The target is a GPP34 family phosphoprotein from Streptomycetaceae.

Target sequence: MTLVIELRRGASTARTGRKSGPRPAAGVLERIVVDGELWAALETLGRHRLPTLADVDPYGETLLRGEAVDRMVRELEGSDLARLRGAESQAVSTLLAWGLRCRADRDLRIAFSGD

Starting nanobody, numbered sequentially along the chain: EVQLVESGGGLVQPGGSLRLSCAASGFTFNPFTNIGWVRRAPGKGEELVARLIRVIDTTYYADSVKGRFTISADISKNTAYLQMNSLRVEDTAVYYCARFKGYDLTSIDDAIWGQGTLVTVSS

Here is the predicted structure of the unmutated complex.
Amino acid sequence: MTLVIELRRGASTARTGRKSGPRPAAGVLERIVVDGELWAALETLGRHRLPTLADVDPYGETLLRGEAVDRMVRELEGSDLARLRGAESQAVSTLLAWGLRCRADRDLRIAFSGD
Amino acid sequence: EVQLVESGGGLVQPGGSLRLSCAASGFTFNPFTNIGWVRRAPGKGEELVARLIRVIDTTYYADSVKGRFTISADISKNTAYLQMNSLRVEDTAVYYCARFKGYDLTSIDDAIWGQGTLVTVSS
């Protein structure tokens, strides 16, 4: 289960309705690809504690911005992140760092693209 | 159970150095390590001295200690340190290690604290 996660600036029409377009990905600042480690992290921490991330569509598009990112950060702050190891820890630490950047710069958002 | 145990305090002359240690148990240091040192001088409130937030690669130091104190962590030993150089009488305080849940750089709310270690700087 591959999930592409991107930190983006502003709304980008390049992502709407396009899966593999060659257009420059205007606004994509950083990207990671995960293969199950986010879902494993949710199981480790408890999915009920992380409803924002638990609602990410593993087979479609999910966009977190504004209040939704703030919810994700607050839920992570309330979780026992020290229980995470290896790739789970790395995936979640990236999302937390990006969430904190979004909190500081409201033009940023986080996009999840499943397959 | 999460615990923080400080050590390394003691009596030192002005201009001297000490290294405080904060051994953690009940959790392992990781990319989310959010730890710092707070001190309480006799008759004064808490002052955040130094803080390390690994997820955003950021350290904080109070103006009163900047350039003299260094916070660090050794993941393999699950221990945080405060290297204190050029000590002054006004650095005399009980120093507490603290693990913070929130990611506001200067807030000391919502933390797990150790018992503290006394540092006395005197001639």

All structures and effects on binding described here come from computation rather than experiment.

The first step combines Pro31Ala and Phe32Met in the binder's CDR1 with Gly102Ala in CDR3, and the predicted effect is positive. Met32 keeps the phenylalanine's contacts with a largely hydrophobic patch of target Leu81, Leu84, Val92, Ser93 and Leu96, and adds Ser89. Both alanines remain peripheral, while binder Asn30 gains a hydrogen bond to the backbone of target Leu81. The step does not separate the three mutations, and all enter the current lead.

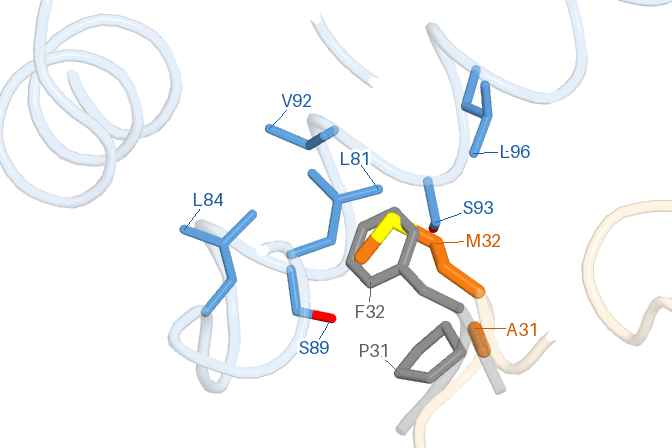
Phe32Met and Pro31Ala near target Leu81, Leu84, Ser89, Val92, Ser93 and Leu96, with old side chains gray, new ones orange and target residues blue. These views use one predicted model apiece and draw its polar contacts as dashes; some don't hold up in repeat predictions, and the text doesn't count them.

Arg99Lys, Lys101Arg and Ala102Gly, all in CDR3, are together predicted to be strongly damaging. In the current lead, Arg99 grazes target Asp80, and binder Lys101 and Ala102 graze target Glu77. The variant preserves the charges yet cannot be placed reliably on the target, a loss these light contacts do not explain.

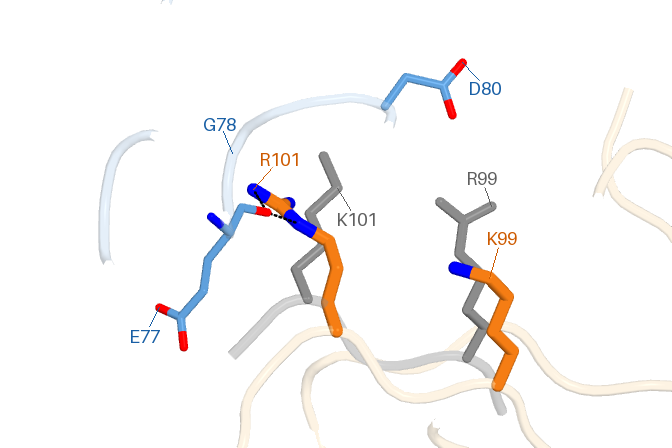
Lys101Arg and Arg99Lys beside target Glu77, Gly78 and Asp80.

Val55Ser in CDR2 has a large negative predicted effect. The valine rests against Ser93, Leu96 and Ala97 on a target helix, whereas the serine variant has no dependable binding mode. A smaller, polar side chain probably covers this mostly nonpolar surface poorly.

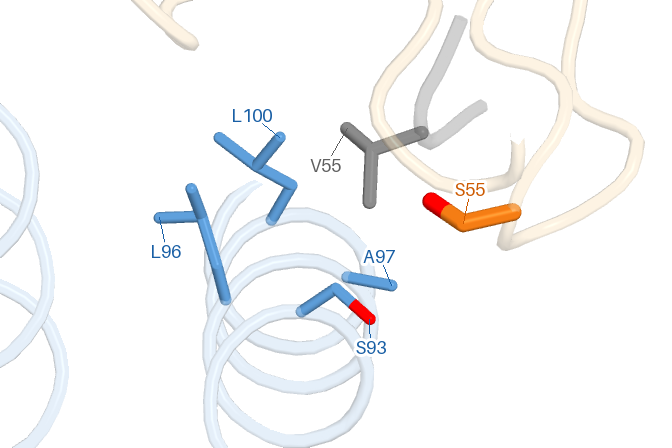
Val55Ser with target Ser93, Leu96, Ala97 and Leu100.

For Tyr103Asp in CDR3, the predicted effect is strongly negative. The tyrosine lies against target Glu77, Leu81, Leu96 and Leu100 and forms backbone hydrogen bonds with target Glu77 and Arg103. With aspartate, no convincing complex emerges, plausibly because the leucines lose their aromatic partner and a negative charge approaches the glutamate.

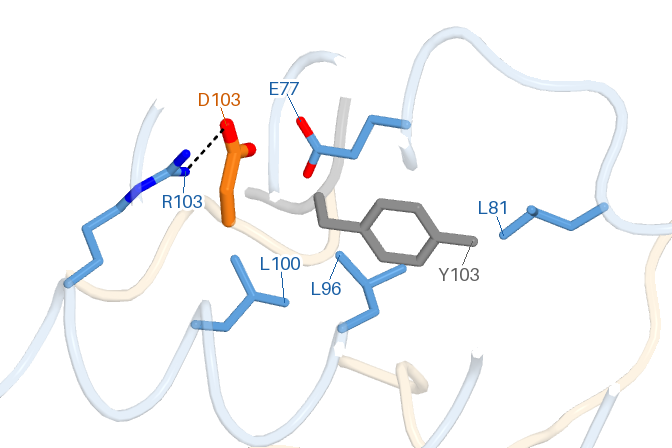
Tyr103Asp among target Glu77, Leu81, Leu96, Leu100 and Arg103.

At the neighboring binder position, Ala102Asp is predicted to be severely damaging. The alanine only brushes target Glu77, so there is little packing to lose, yet the variant's placement becomes uncertain. Repulsion between the new carboxylate and that glutamate is a reasonable explanation.

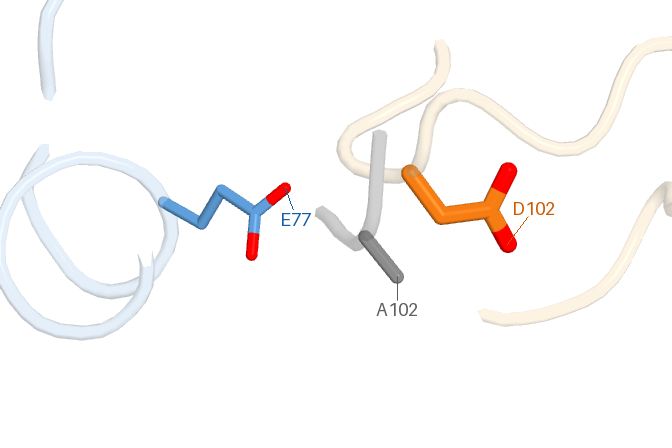
Ala102Asp next to target Glu77.

The next step, Tyr103Asn, has a sharply negative predicted effect. No reliable interface replaces the tyrosine's contacts with the target leucines, Glu77 and Arg103. Since asparagine is neutral, charge alone is unlikely to explain the aspartate result, and loss of the large ring fits both.

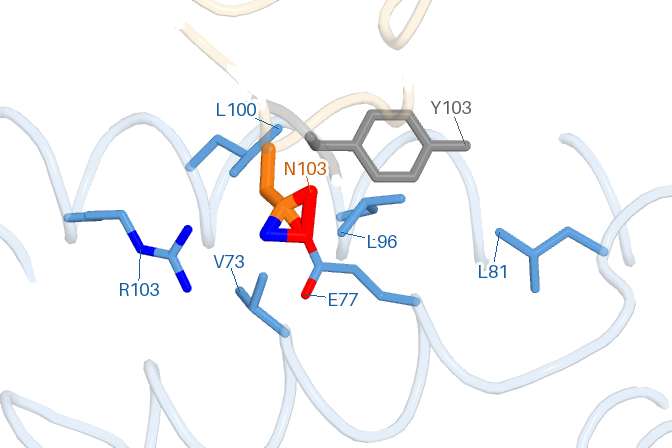
Tyr103Asn with target Val73, Glu77, Leu81, Leu96, Leu100 and Arg103.

Combining Met32Leu, Ala102Gly and Tyr103Phe is predicted to be highly damaging. Binder Met32 and Tyr103 both contact target Leu81 and Leu96 in the current lead, while the variant finds no well-defined position. The branched leucine, the more flexible glycine or the missing tyrosine hydroxyl could each contribute.

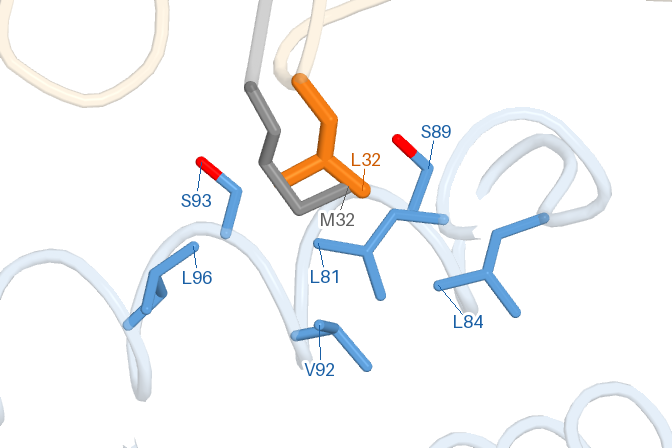
Met32Leu against target Leu81, Leu84, Val92 and Leu96.

With Ala31Thr, Lys101Val and Tyr103Leu, the predicted effect is strongly negative. Binder Ala31 and Lys101 have only marginal contacts, with target Ser93 and Glu77 respectively, whereas the tyrosine is extensively engaged. The lack of a credible complex is consistent with leucine being a poor substitute for the ring, although the accompanying mutations prevent a firm assignment.

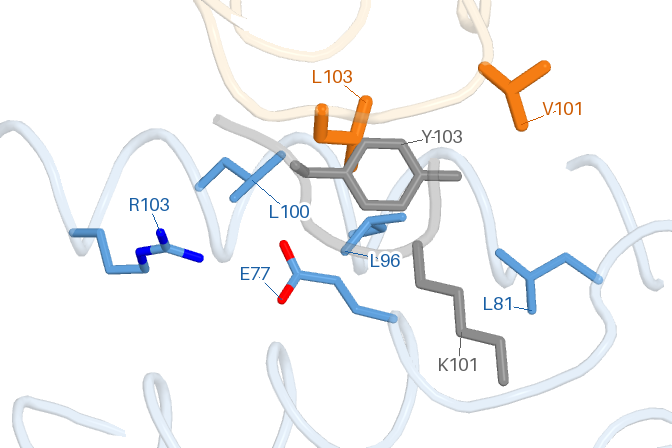
Tyr103Leu and Lys101Val near target Glu77, Leu81, Leu96, Leu100 and Arg103.

Thr28Asp, Met32Phe and Ala102Gly jointly have a large negative predicted effect. In the current lead, CDR1 residue Thr28 skims target Ala82 and Arg85, binder Met32 occupies the hydrophobic patch, and binder Ala102 sits at the rim. The variant cannot be positioned with confidence, and the old contacts do not identify the cause.

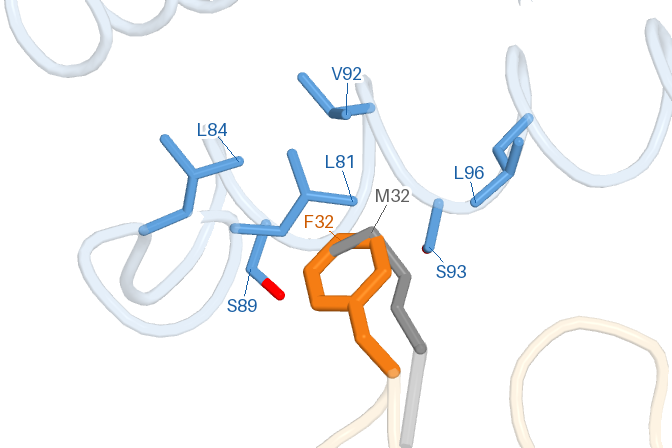
Met32Phe with target Leu81, Leu84, Val92 and Leu96.

Met32Phe alone is predicted to be advantageous and joins the current lead. Phenylalanine contacts the same target residues as methionine, and its rigid ring may fill the patch more fully. The gain comes even though binder Phe27 loses its packing against target Ala82 and binder Asn30 loses its hydrogen bond to target Leu81. Because this restores the starting residue, the first step's benefit appears to lie with Pro31Ala, Gly102Ala or both. Likewise, the preceding step's loss points to Thr28Asp, Ala102Gly or both.

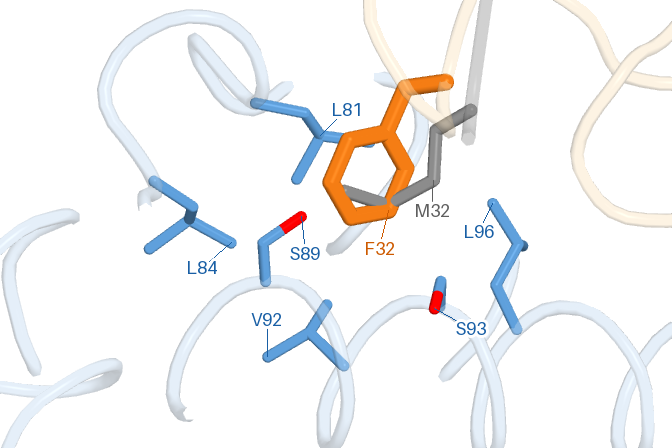
Met32Phe amid target Leu81, Leu84, Ser89, Val92, Ser93 and Leu96.

Introducing Ala31Thr, Phe32Tyr and Lys101Leu is predicted to be severely damaging. Binder Phe32 sits in the hydrophobic patch, with Ala31 at its edge by target Ser89 and Ser93, and the variant has no trustworthy bound arrangement. Burying a tyrosine hydroxyl may be costly, but the bulkier threonine or the loss of positive charge near target Glu77 could also matter.

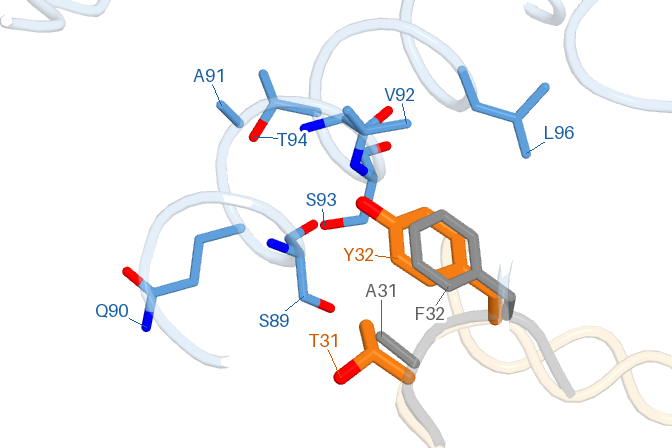
Phe32Tyr and Ala31Thr, with the variant overlaid on the earlier design's pose, near target Ser89, Val92, Ser93 and Leu96.

Asn30Lys, Ile56Thr and Asp104Ser span all three CDRs, and their predicted effect is strongly negative. The asparagine lightly contacts target Leu81, Ala82 and Leu84, whereas the lysine has no stable partner. Binder Thr56 still meets target Leu100 but loses the isoleucine's contact with target Ala97, which binder Val55 also ceases to reach. Binder Ser104, like the aspartate, only grazes target Arg103. Reduced hydrophobic packing by CDR2 is a likely contributor, though it is not isolated.

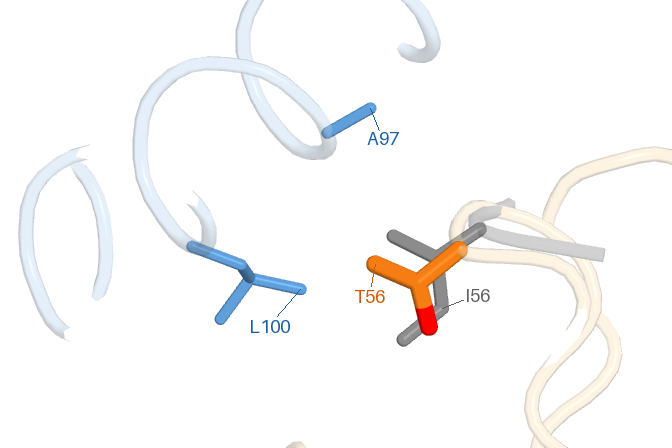
Ile56Thr beside target Ala97 and Leu100.

The single mutation Phe32Leu is predicted to be highly damaging. The ring spans the target patch from Leu81 to Leu96, but the leucine variant yields no reliable complex. Hydrophobicity alone therefore seems insufficient, and leucine may lack the reach of phenylalanine or methionine.

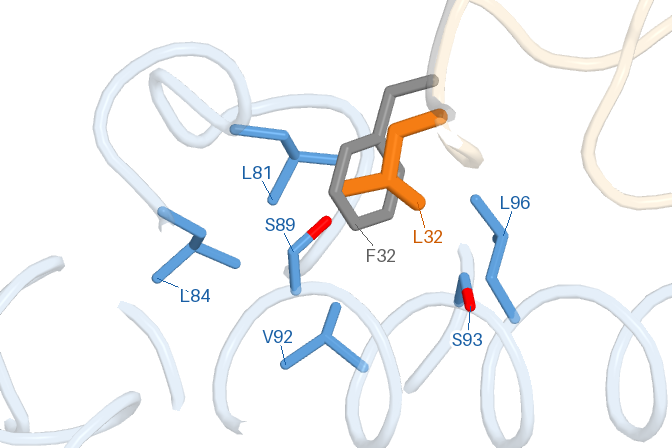
Phe32Leu facing target Leu81, Leu84, Val92 and Leu96.

When Phe32Leu is accompanied by Ala102Gly and Asp104Arg, the predicted effect is strongly negative. The binder's position again becomes uncertain, which the leucine is enough to cause. Replacing an acidic residue with a basic one near target Arg103 may add repulsion, but that cannot be distinguished here.

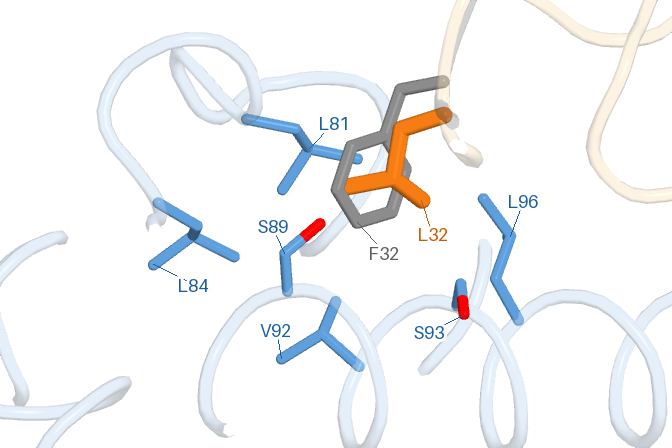
Phe32Leu with target Leu81, Leu84, Ser89, Val92, Ser93 and Leu96.

Ala102Arg has a positive predicted effect and is carried into the current lead. Like alanine, the arginine makes only glancing contact with target Glu77, but binder Asp104 now forms a salt bridge with target Arg103. The benefit may come from a small adjustment of CDR3 or from favorable charge near the glutamate, which would also fit the opposite result for Ala102Asp.

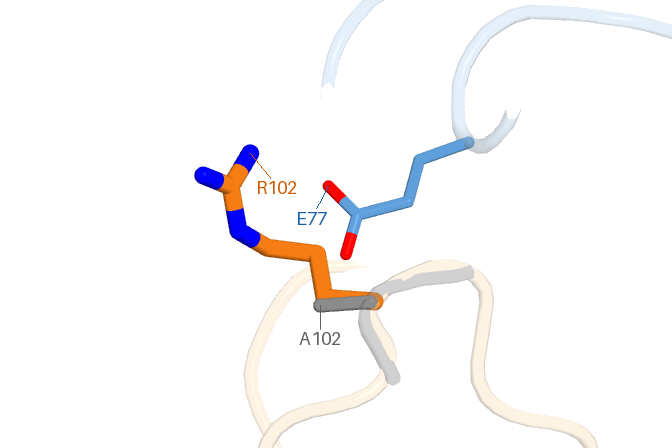
Ala102Arg next to target Glu77.

Phe32Ile is predicted to be severely damaging. The ring's broad contact with the hydrophobic patch gives way to an ill-defined binding mode. As with leucine, a shorter, branched side chain probably cannot cover this surface.

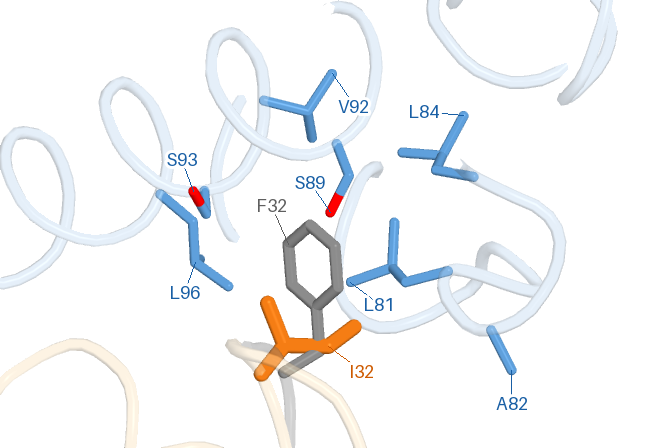
Phe32Ile, with the variant overlaid on the earlier design's pose, near target Leu81, Leu84, Val92 and Leu96.

The best design overall is the lead obtained with Ala102Arg. It differs from the start by Pro31Ala and Gly102Arg, whose combined predicted effect is strongly positive, and its interface is modelled with moderate confidence.

Final sequence: EVQLVESGGGLVQPGGSLRLSCAASGFTFNAFTNIGWVRRAPGKGEELVARLIRVIDTTYYADSVKGRFTISADISKNTAYLQMNSLRVEDTAVYYCARFKRYDLTSIDDAIWGQGTLVTVSS

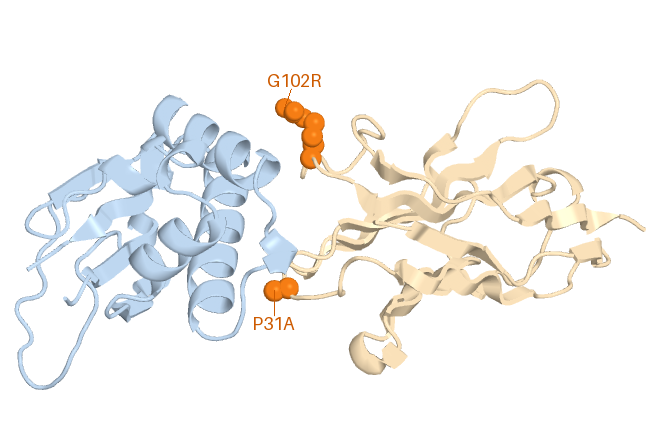
The whole final complex, with the target pale blue, the binder pale orange and the side chains changed by Pro31Ala and Gly102Arg as orange spheres.

The predictions favor a binder that covers the target's hydrophobic helical surface with two aromatic residues. Binder Phe32 fills the patch around target Leu81, Leu84, Val92 and Leu96, where methionine is tolerated but less favorable. Binder Tyr103 lies against target Glu77, Leu96 and Leu100 and makes backbone hydrogen bonds with target Glu77 and Arg103. In CDR2, nonpolar Val55 and Ile56 extend the coverage across target Ala97 and Leu100, with the more direct evidence for valine.

At the rim, the predictions favor complementary charge, with binder Lys101 and Arg102 near target Glu77 and binder Asp104 paired with target Arg103, although only position 102 is tested alone. They disfavor branched aliphatic residues at binder position 32, serine at 55, aspartate at 102 and small polar replacements for the ring at 103.